The target is pyroglutamyl-peptidase I.

Target sequence: MPDNRRGDGVLVVGLGRFGASIALTLEKLGTNVLAIDSRPDLVQEYSGRLTHVVEADGTNMDALHQVGAAGFDVAVVGVGTSVEASVLITANLVDLAGPIIWAKAISASHGKILERIGAHHVVFPEKDAGQRVAHLVNGHLLDYIEFDDDWAIVKMRPPREIQGFTLAESDIRSKYGVTVVGVKSPGRDFTYAAPTTKVAVHDTLIVSGHTDLIERFANRP

Starting nanobody sequence (numbered sequentially): EVQLVESGGGLVQPGGSLRLSCAASGFTIGDDFQSWVRQAPGKGLEWIGRINDGGSTKYNPSLKSLVTISRDNSKNTLYLQMNSLRAEDTATYYCATLIFRKGNTGSAYWGQGTTVTVSS

A model of the two together, with the target as the first chain:
Amino acid sequence: MPDNRRGDGVLVVGLGRFGASIALTLEKLGTNVLAIDSRPDLVQEYSGRLTHVVEADGTNMDALHQVGAAGFDVAVVGVGTSVEASVLITANLVDLAGPIIWAKAISASHGKILERIGAHHVVFPEKDAGQRVAHLVNGHLLDYIEFDDDWAIVKMRPPREIQGFTLAESDIRSKYGVTVVGVKSPGRDFTYAAPTTKVAVHDTLIVSGHTDLIERFANRP
Amino acid sequence: EVQLVESGGGLVQPGGSLRLSCAASGFTIGDDFQSWVRQAPGKGLEWIGRINDGGSTKYNPSLKSLVTISRDNSKNTLYLQMNSLRAEDTATYYCATLIFRKGNTGSAYWGQGTTVTVSS
Repeated sequence: MPDNRRGDGVLVVGLGRFGASIALTLEKLGTNVLAIDSRPDLVQEYSGRLTHVVEADGTNMDALHQVGAAGFDVAVVGVGTSVEASVLITANLVDLAGPIIWAKAISASHGKILERIGAHHVVFPEKDAGQRVAHLVNGHLLDYIEFDDDWAIVKMRPPREIQGFTLAESDIRSKYGVTVVGVKSPGRDFTYAAPTTKVAVHDTLIVSGHTDLIERFANRP
Repeated sequence: EVQLVESGGGLVQPGGSLRLSCAASGFTIGDDFQSWVRQAPGKGLEWIGRINDGGSTKYNPSLKSLVTISRDNSKNTLYLQMNSLRAEDTATYYCATLIFRKGNTGSAYWGQGTTVTVSS
């Protein structure tokens, strides 16, 4: 396959915490990244940590042409502190008609604007993080990932009533409508759950199911 | 001092071919990213294509069959080959570079442009 897609990689516009985390993670995954920010201090901060960092103003179409923005397969707009800058950068990238655009939104109205001007993907990192933390603060869930149709996969401690029993004995799917997909005992890796898997008091479970049913399962005494 | 100087523009007949050059000084062209961009009279900038530090090229889909970008590292020169020229290809053609220096921090530079006129 031509190397252009791998070699062209991702343009990240904005090196705030969201954009920087994306850029650094993409490089760990082996994706080529060009990161830009209009702030010289941020460009300098990441210059030793990212392969390619450029001081450039993404609201300036000439600057986007100079950095070859149209030649990237994907662009990430990580700017959220200025809704105006976010919208202008996104609009410029849409006008280039090159990259698939992922944009950060800080509010529903910001996200609606970004969608209407042509962003292909809009994400709400603060909202998503807040919702995730809300599911965790009561201590019953240790991790939470939600999918479409109110389906979730969670990490949790076992309710008392299933401790000391096999998954078959607890009959969790029939009784609670959720599925235990993995179990971790202290000091060991996660493994697939089987009907013969015995659940101990200090185990960690990976559980899949509808959000409401998972919450009911997790909140049992 | 970083400089980019475009040359090779001029009058050409429709259907003709032309190779533009972009002579670089003050940096080594083969280590960096370069782009070609054009601006037709009364129009905005139009991206033509780019060549990255690994030599990989990508082109504007509307121009892909008509243009080729290359470099000659021994001459420190970027090229744009254009074929089957039409009146709508009349424009000022610019080269641009990202130069990555100490710590992988890049700086962007334009050339001054060279004018191509396609007319019978």

All structures, and all gains, losses or ties in binding, are computed rather than measured.

## Variant 1: Phe100Leu

The starting nanobody is the first reference. Phe100Leu replaces a residue of its CDR3 loop that rests against target Leu34, His52 and Val54, all in strands. Predicted binding strength is far lower than for the reference. No reliable bound structure emerges, but the result suggests that a smaller hydrophobic side chain cannot stand in for the flat ring.

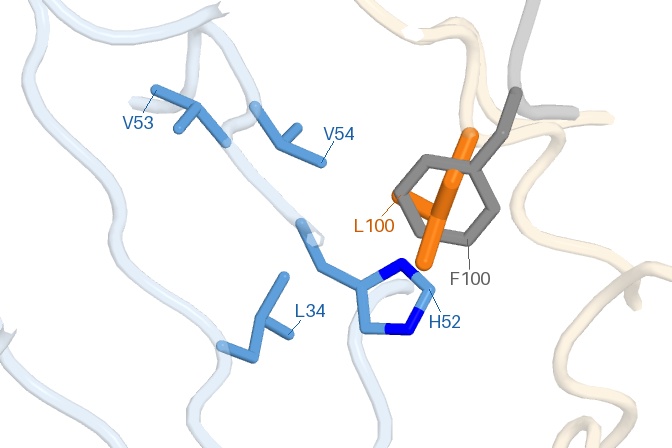
Phe100Leu is shown with the old side chain in gray, the new one in orange, and target Leu34, His52, Val53 and Val54 in blue. Only one of the repeated predictions is pictured each time, with dashes for its possible hydrogen bonds; some don't hold up in repeat predictions, and the text doesn't count them.

## Variant 2: Phe33Ile

Binder Phe33, in CDR1, only grazes target His52. Under Phe33Ile, computed affinity goes down. The variant cannot be placed on the target with confidence, so contacts do not explain why such a lightly engaged residue matters.

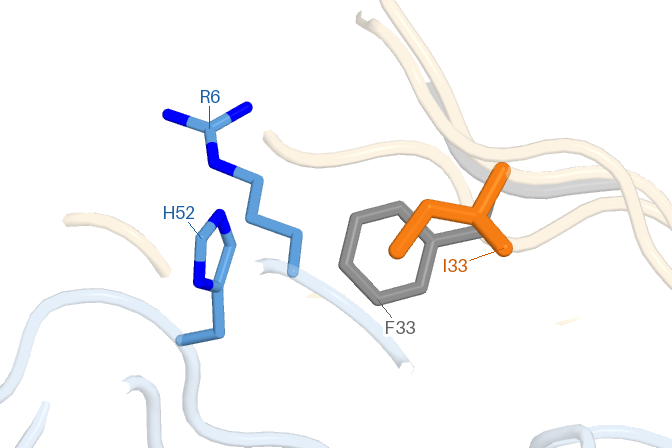
Phe33Ile is shown beside target Arg6 and His52.

## Variant 3: Phe100Arg

Phe100Arg puts a long, positively charged side chain in place of the binder ring that meets target Leu34, His52 and Val54. The variant is predicted to be a much weaker binder than the reference. Its binding geometry is uncertain. Burying a charge against leucine and valine would probably cost hydration with little in return.

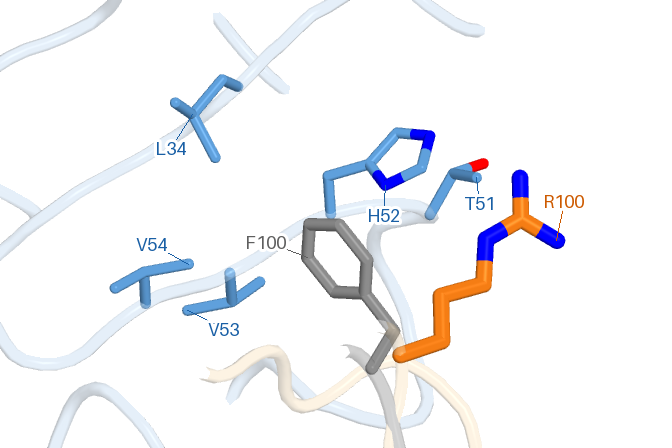
Phe100Arg is shown with target Leu34 and Thr51 through Val54.

## Variant 4: Phe33Trp

Phe33Trp enlarges the CDR1 ring that grazes target His52. Set against the reference, the variant has superior modelled binding. Binder Trp33 lies against target Leu34, His52 and Phe72, and the nanobody shifts on the target. The larger indole probably reaches a hydrophobic patch that phenylalanine falls short of. This variant becomes the reference.

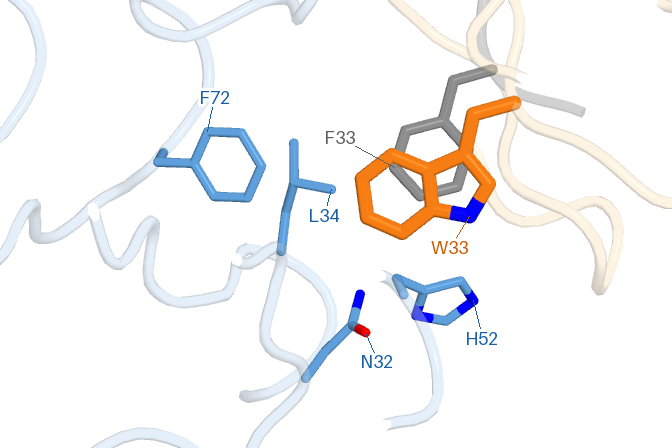
Phe33Trp is shown among target Asn32, Leu34, His52 and Phe72.

## Variant 5: Ala108Asn

Ala108Asn places a larger, polar side chain at a CDR3 position that touches Gln66 in a target helix. Predicted binding strength is lower than for the reference. Binder Asn108 keeps that contact but adds no hydrogen bond. Elsewhere, binder Trp47 and Arg50 pick up target Gly68 and Phe72, respectively, while binder Leu98 loses target Leu34. The amide may be partly buried without a partner, and its bulk may disturb nearby packing.

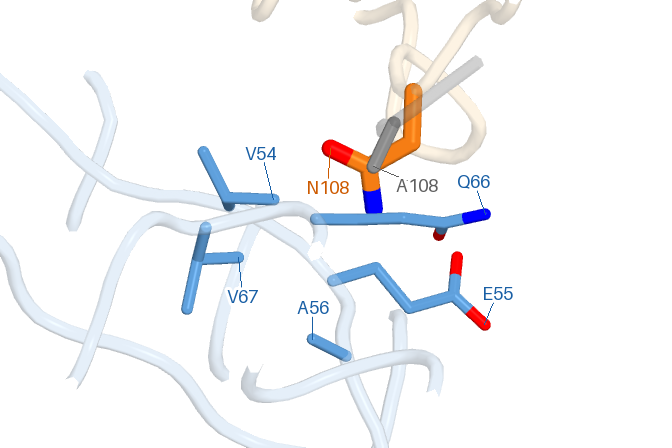
Ala108Asn is shown near target Val54, Glu55, Gln66 and Val67.

## Variant 6: Phe100Asn

In the current reference, binder Phe100 contacts target Leu34, His52, Val53 and Val54. Under Phe100Asn, computed affinity drops sharply. No dependable complex is obtained. A short polar amide presumably covers little of this largely nonpolar surface.

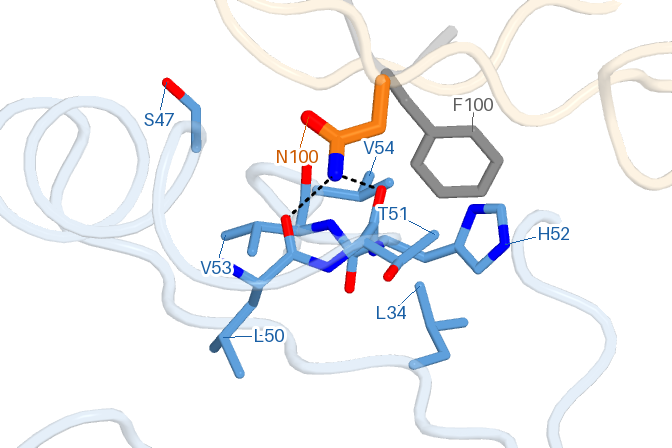
Phe100Asn is shown with target residues including Leu34, His52, Val53 and Val54.

## Variant 7: Asn104Gly

Asn104Gly removes a CDR3 side chain. Binder Asn104 touches target Thr51 and Val53 in the starting design but has no stable contact in the reference. The variant is expected to be a stronger binder than the reference. The backbone of binder Gly104 forms a hydrogen bond to target Ser47. Glycine allows backbone angles that are difficult for other residues, which may let the loop settle with less strain. The replacement joins Phe33Trp in the new reference.

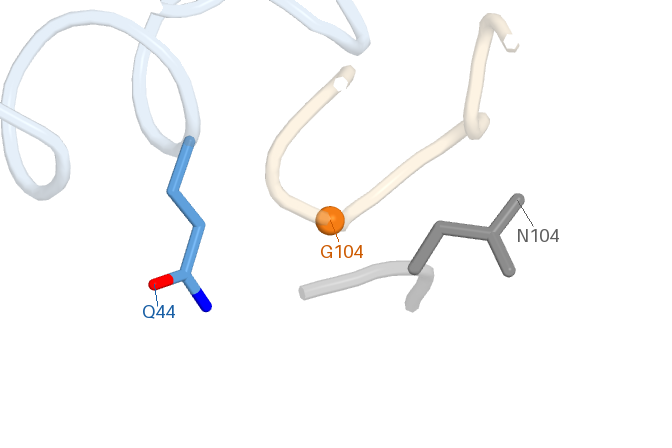
Asn104Gly is shown near target Gln44, with the old binder superimposed on the new pose.

## Variant 8: Leu98Phe

Leu98Phe introduces a ring at a CDR3 position nestled among target Leu34, Val54 and Val67. Compared with the reference, the variant has far inferior predicted binding. It takes up no well-defined position on the target. The space between the target's strands and helix may accept a branched leucine yet be too tight for a larger, rigid ring.

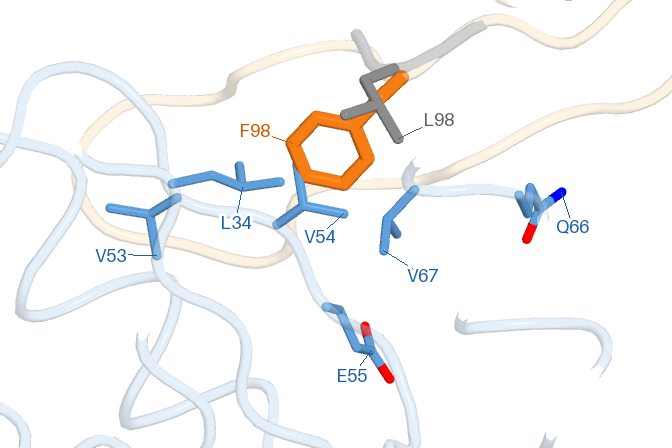
Leu98Phe is shown near target Leu34, Val54, Gln66 and Val67, with the variant superimposed on the earlier design's pose.

## Variant 9: Phe100Gln

Phe100Gln substitutes an amide, one carbon longer than asparagine, for the binder ring lying on target Leu34, His52 and Val54. Modelled binding strength is far lower than for the reference. The bound arrangement is unresolved. Together with the leucine, arginine and asparagine results, this suggests that the site needs a broad aromatic face, for which neither length nor hydrophobicity alone compensates.

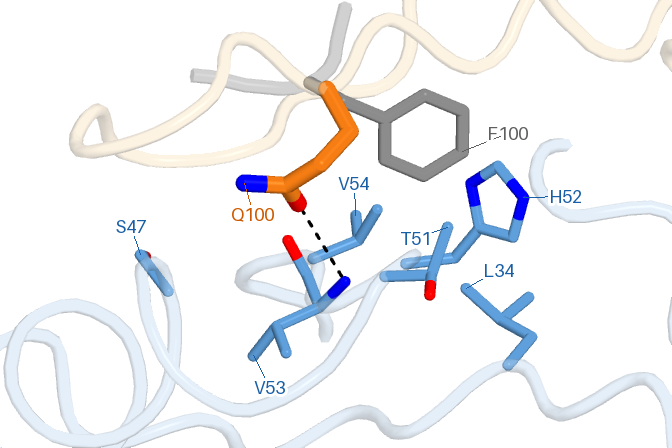
Phe100Gln is shown with target Leu34, Ser47 and Thr51 through Val54.

## Variant 10: Trp33Tyr

Binder Trp33 spans target Leu34, His52 and Phe72. Under Trp33Tyr, predicted affinity falls steeply. Binder Tyr33 holds no lasting contact with the target, and a new hydrogen bond from binder Lys58 to the backbone of target Phe72 does not make up the loss. Aromatic character alone seems insufficient, since tyrosine, like phenylalanine, lacks the breadth of the indole.

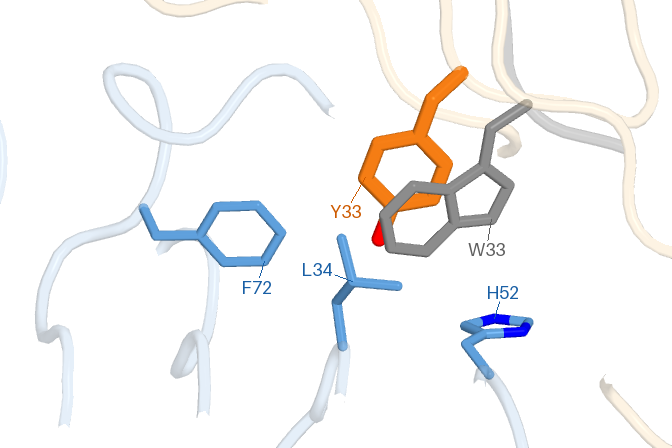
Trp33Tyr is shown beside target Leu34, His52 and Phe72.

## Variant 11: Trp33Leu

Trp33Leu exchanges the binder indole that covers target Leu34, His52 and Phe72 for a smaller aliphatic group. The variant is computed to be a much weaker binder than the reference. Binder Leu33 does not engage the target consistently. Binder Leu45 also loses its backbone hydrogen bond to target His65, and binder Arg50 its packing against target Asp8. Leucine is probably too short for the patch, and the gap may loosen other parts of the interface.

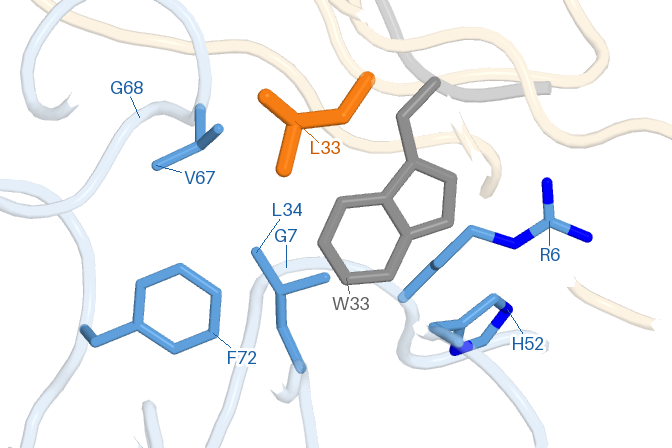
Trp33Leu is shown with target residues including Leu34, His52, Val67 and Phe72.

## Variant 12: Gly106Phe

Gly106Phe adds a bulky side chain to a CDR3 residue whose backbone is hydrogen-bonded to that of target Glu55. Set against the reference, the variant has greatly inferior predicted binding. No trustworthy pose results. Backbone pairing requires close approach, and a ring here plausibly holds the loop away from the target strand or restricts its shape.

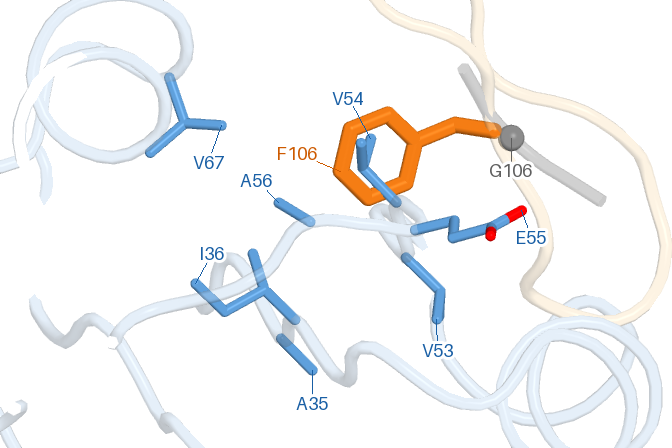
Gly106Phe is shown near target Ile36 and Val53 through Ala56, with the variant overlaid on the earlier design's pose.

## Variant 13: Leu98Asp

Leu98Asp brings a negative charge to the binder position that contacts target Leu34, Val54 and Val67. Computed binding strength is far below that of the reference. The complex cannot be modelled confidently. Aspartate branches much as leucine does, but these nonpolar neighbours likely offer its carboxylate nothing to replace lost water. With Leu98Phe, this points to a need for both fit and hydrophobicity.

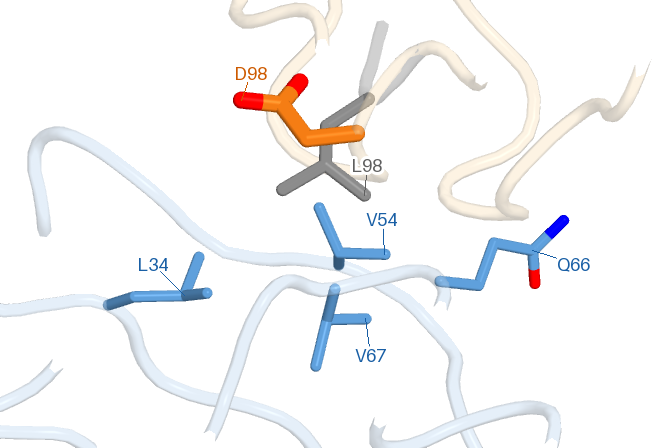
Leu98Asp is shown among target Leu34, Val54, Gln66 and Val67, with the variant overlaid on the earlier design's pose.

## Variant 14: Lys58Asn

Binder Lys58, in CDR2, touches target Asp8 and Gly71, hydrogen-bonds to the latter's backbone and forms a salt bridge with target Asp73. Under Lys58Asn, predicted affinity goes up. Binder Asn58 gives up the salt bridge, keeps the bond to target Gly71 and adds one to target Asp8. Binder Arg50 also gains hydrogen bonds to the backbones of target Val67 and Gly68, and packs against that glycine. The shorter amide may let CDR2 sit closer, building a network worth more than a salt bridge made by a flexible lysine. This variant becomes the reference.

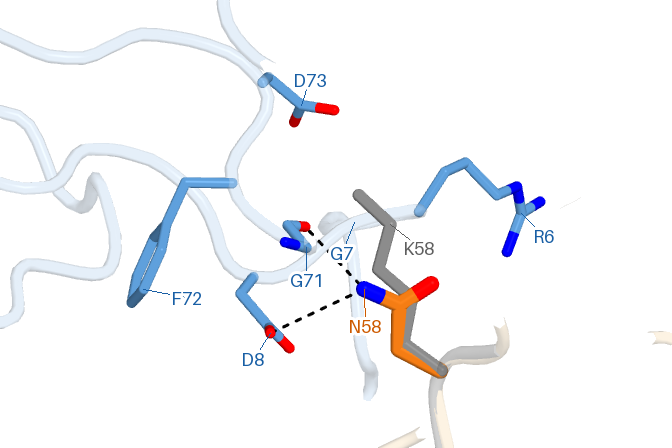
Lys58Asn is shown with target residues including Asp8, Gly71, Phe72 and Asp73.

## Variant 15: Lys102Asp

Lys102Asp reverses the charge of a CDR3 residue that only brushes target Ser47 and Gly48. In predicted binding, the variant is about the same as the reference, which is retained. Binder Asp102 has no persistent target contact, so the position probably faces solvent. Backbone hydrogen bonds are lost from binder Gly103 to target Gln44 and Ser47, and from binder Gly104 to target Ser47. These bonds apparently contribute little, so the benefit of Asn104Gly may owe more to loop conformation than to its hydrogen bond.

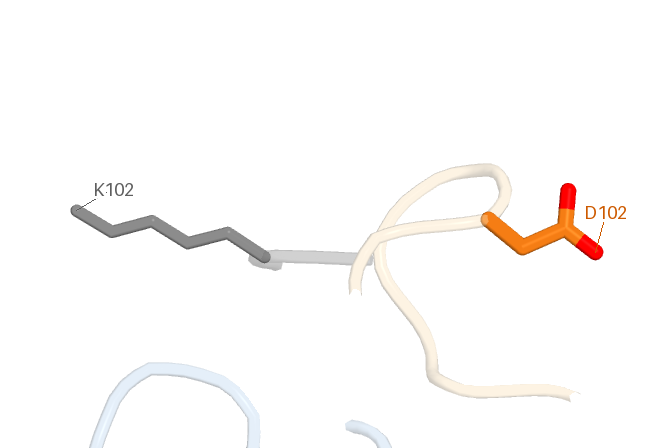
Lys102Asp is shown with the old binder superimposed on the new pose and no target residue close enough to draw.

## Final design

The best design of the series carries Phe33Trp, Lys58Asn and Asn104Gly. It is predicted to bind far more strongly than the starting nanobody, and its interface is modelled with confidence.

Final sequence: EVQLVESGGGLVQPGGSLRLSCAASGFTIGDDWQSWVRQAPGKGLEWIGRINDGGSTNYNPSLKSLVTISRDNSKNTLYLQMNSLRAEDTATYYCATLIFRKGGTGSAYWGQGTTVTVSS

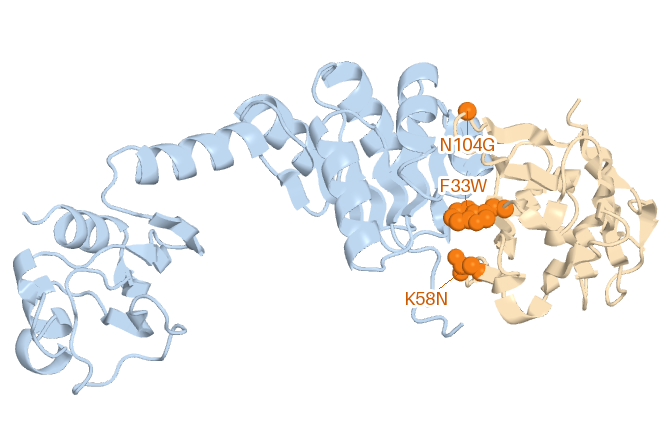
The whole final complex is shown with the target in pale blue, the binder in pale orange and the side chains that differ from the start as orange spheres.

## What the predictions favor

The predictions favor a binder that covers the largely hydrophobic surface formed by target Leu34, His52, Val54, Val67 and Phe72. Three binder positions share this task, and all touch target Leu34. Among the residues tried, position 33 prefers the large indole of tryptophan, position 98 the branched, nonpolar leucine, and position 100 the flat ring of phenylalanine.

Around this core, compact binder residues are preferred: glycine at 104, probably for loop shape, glycine at 106 for backbone pairing with target Glu55, and alanine at 108 against target Gln66. At binder position 58, a short neutral amide is favored over lysine and joins binder Arg50 in bonding to target Asp8 and nearby backbone. Framework residues Leu45, Trp47 and Trp110 of the binder line the target stretch from Asp62 to Gly71, though no variant tests them. Binder position 102 tolerates charge reversal.

The predictions argue against smaller side chains at binder position 33, polar, charged or smaller aliphatic ones at 100, a charge or a ring at 98, and added bulk at 106 or 108.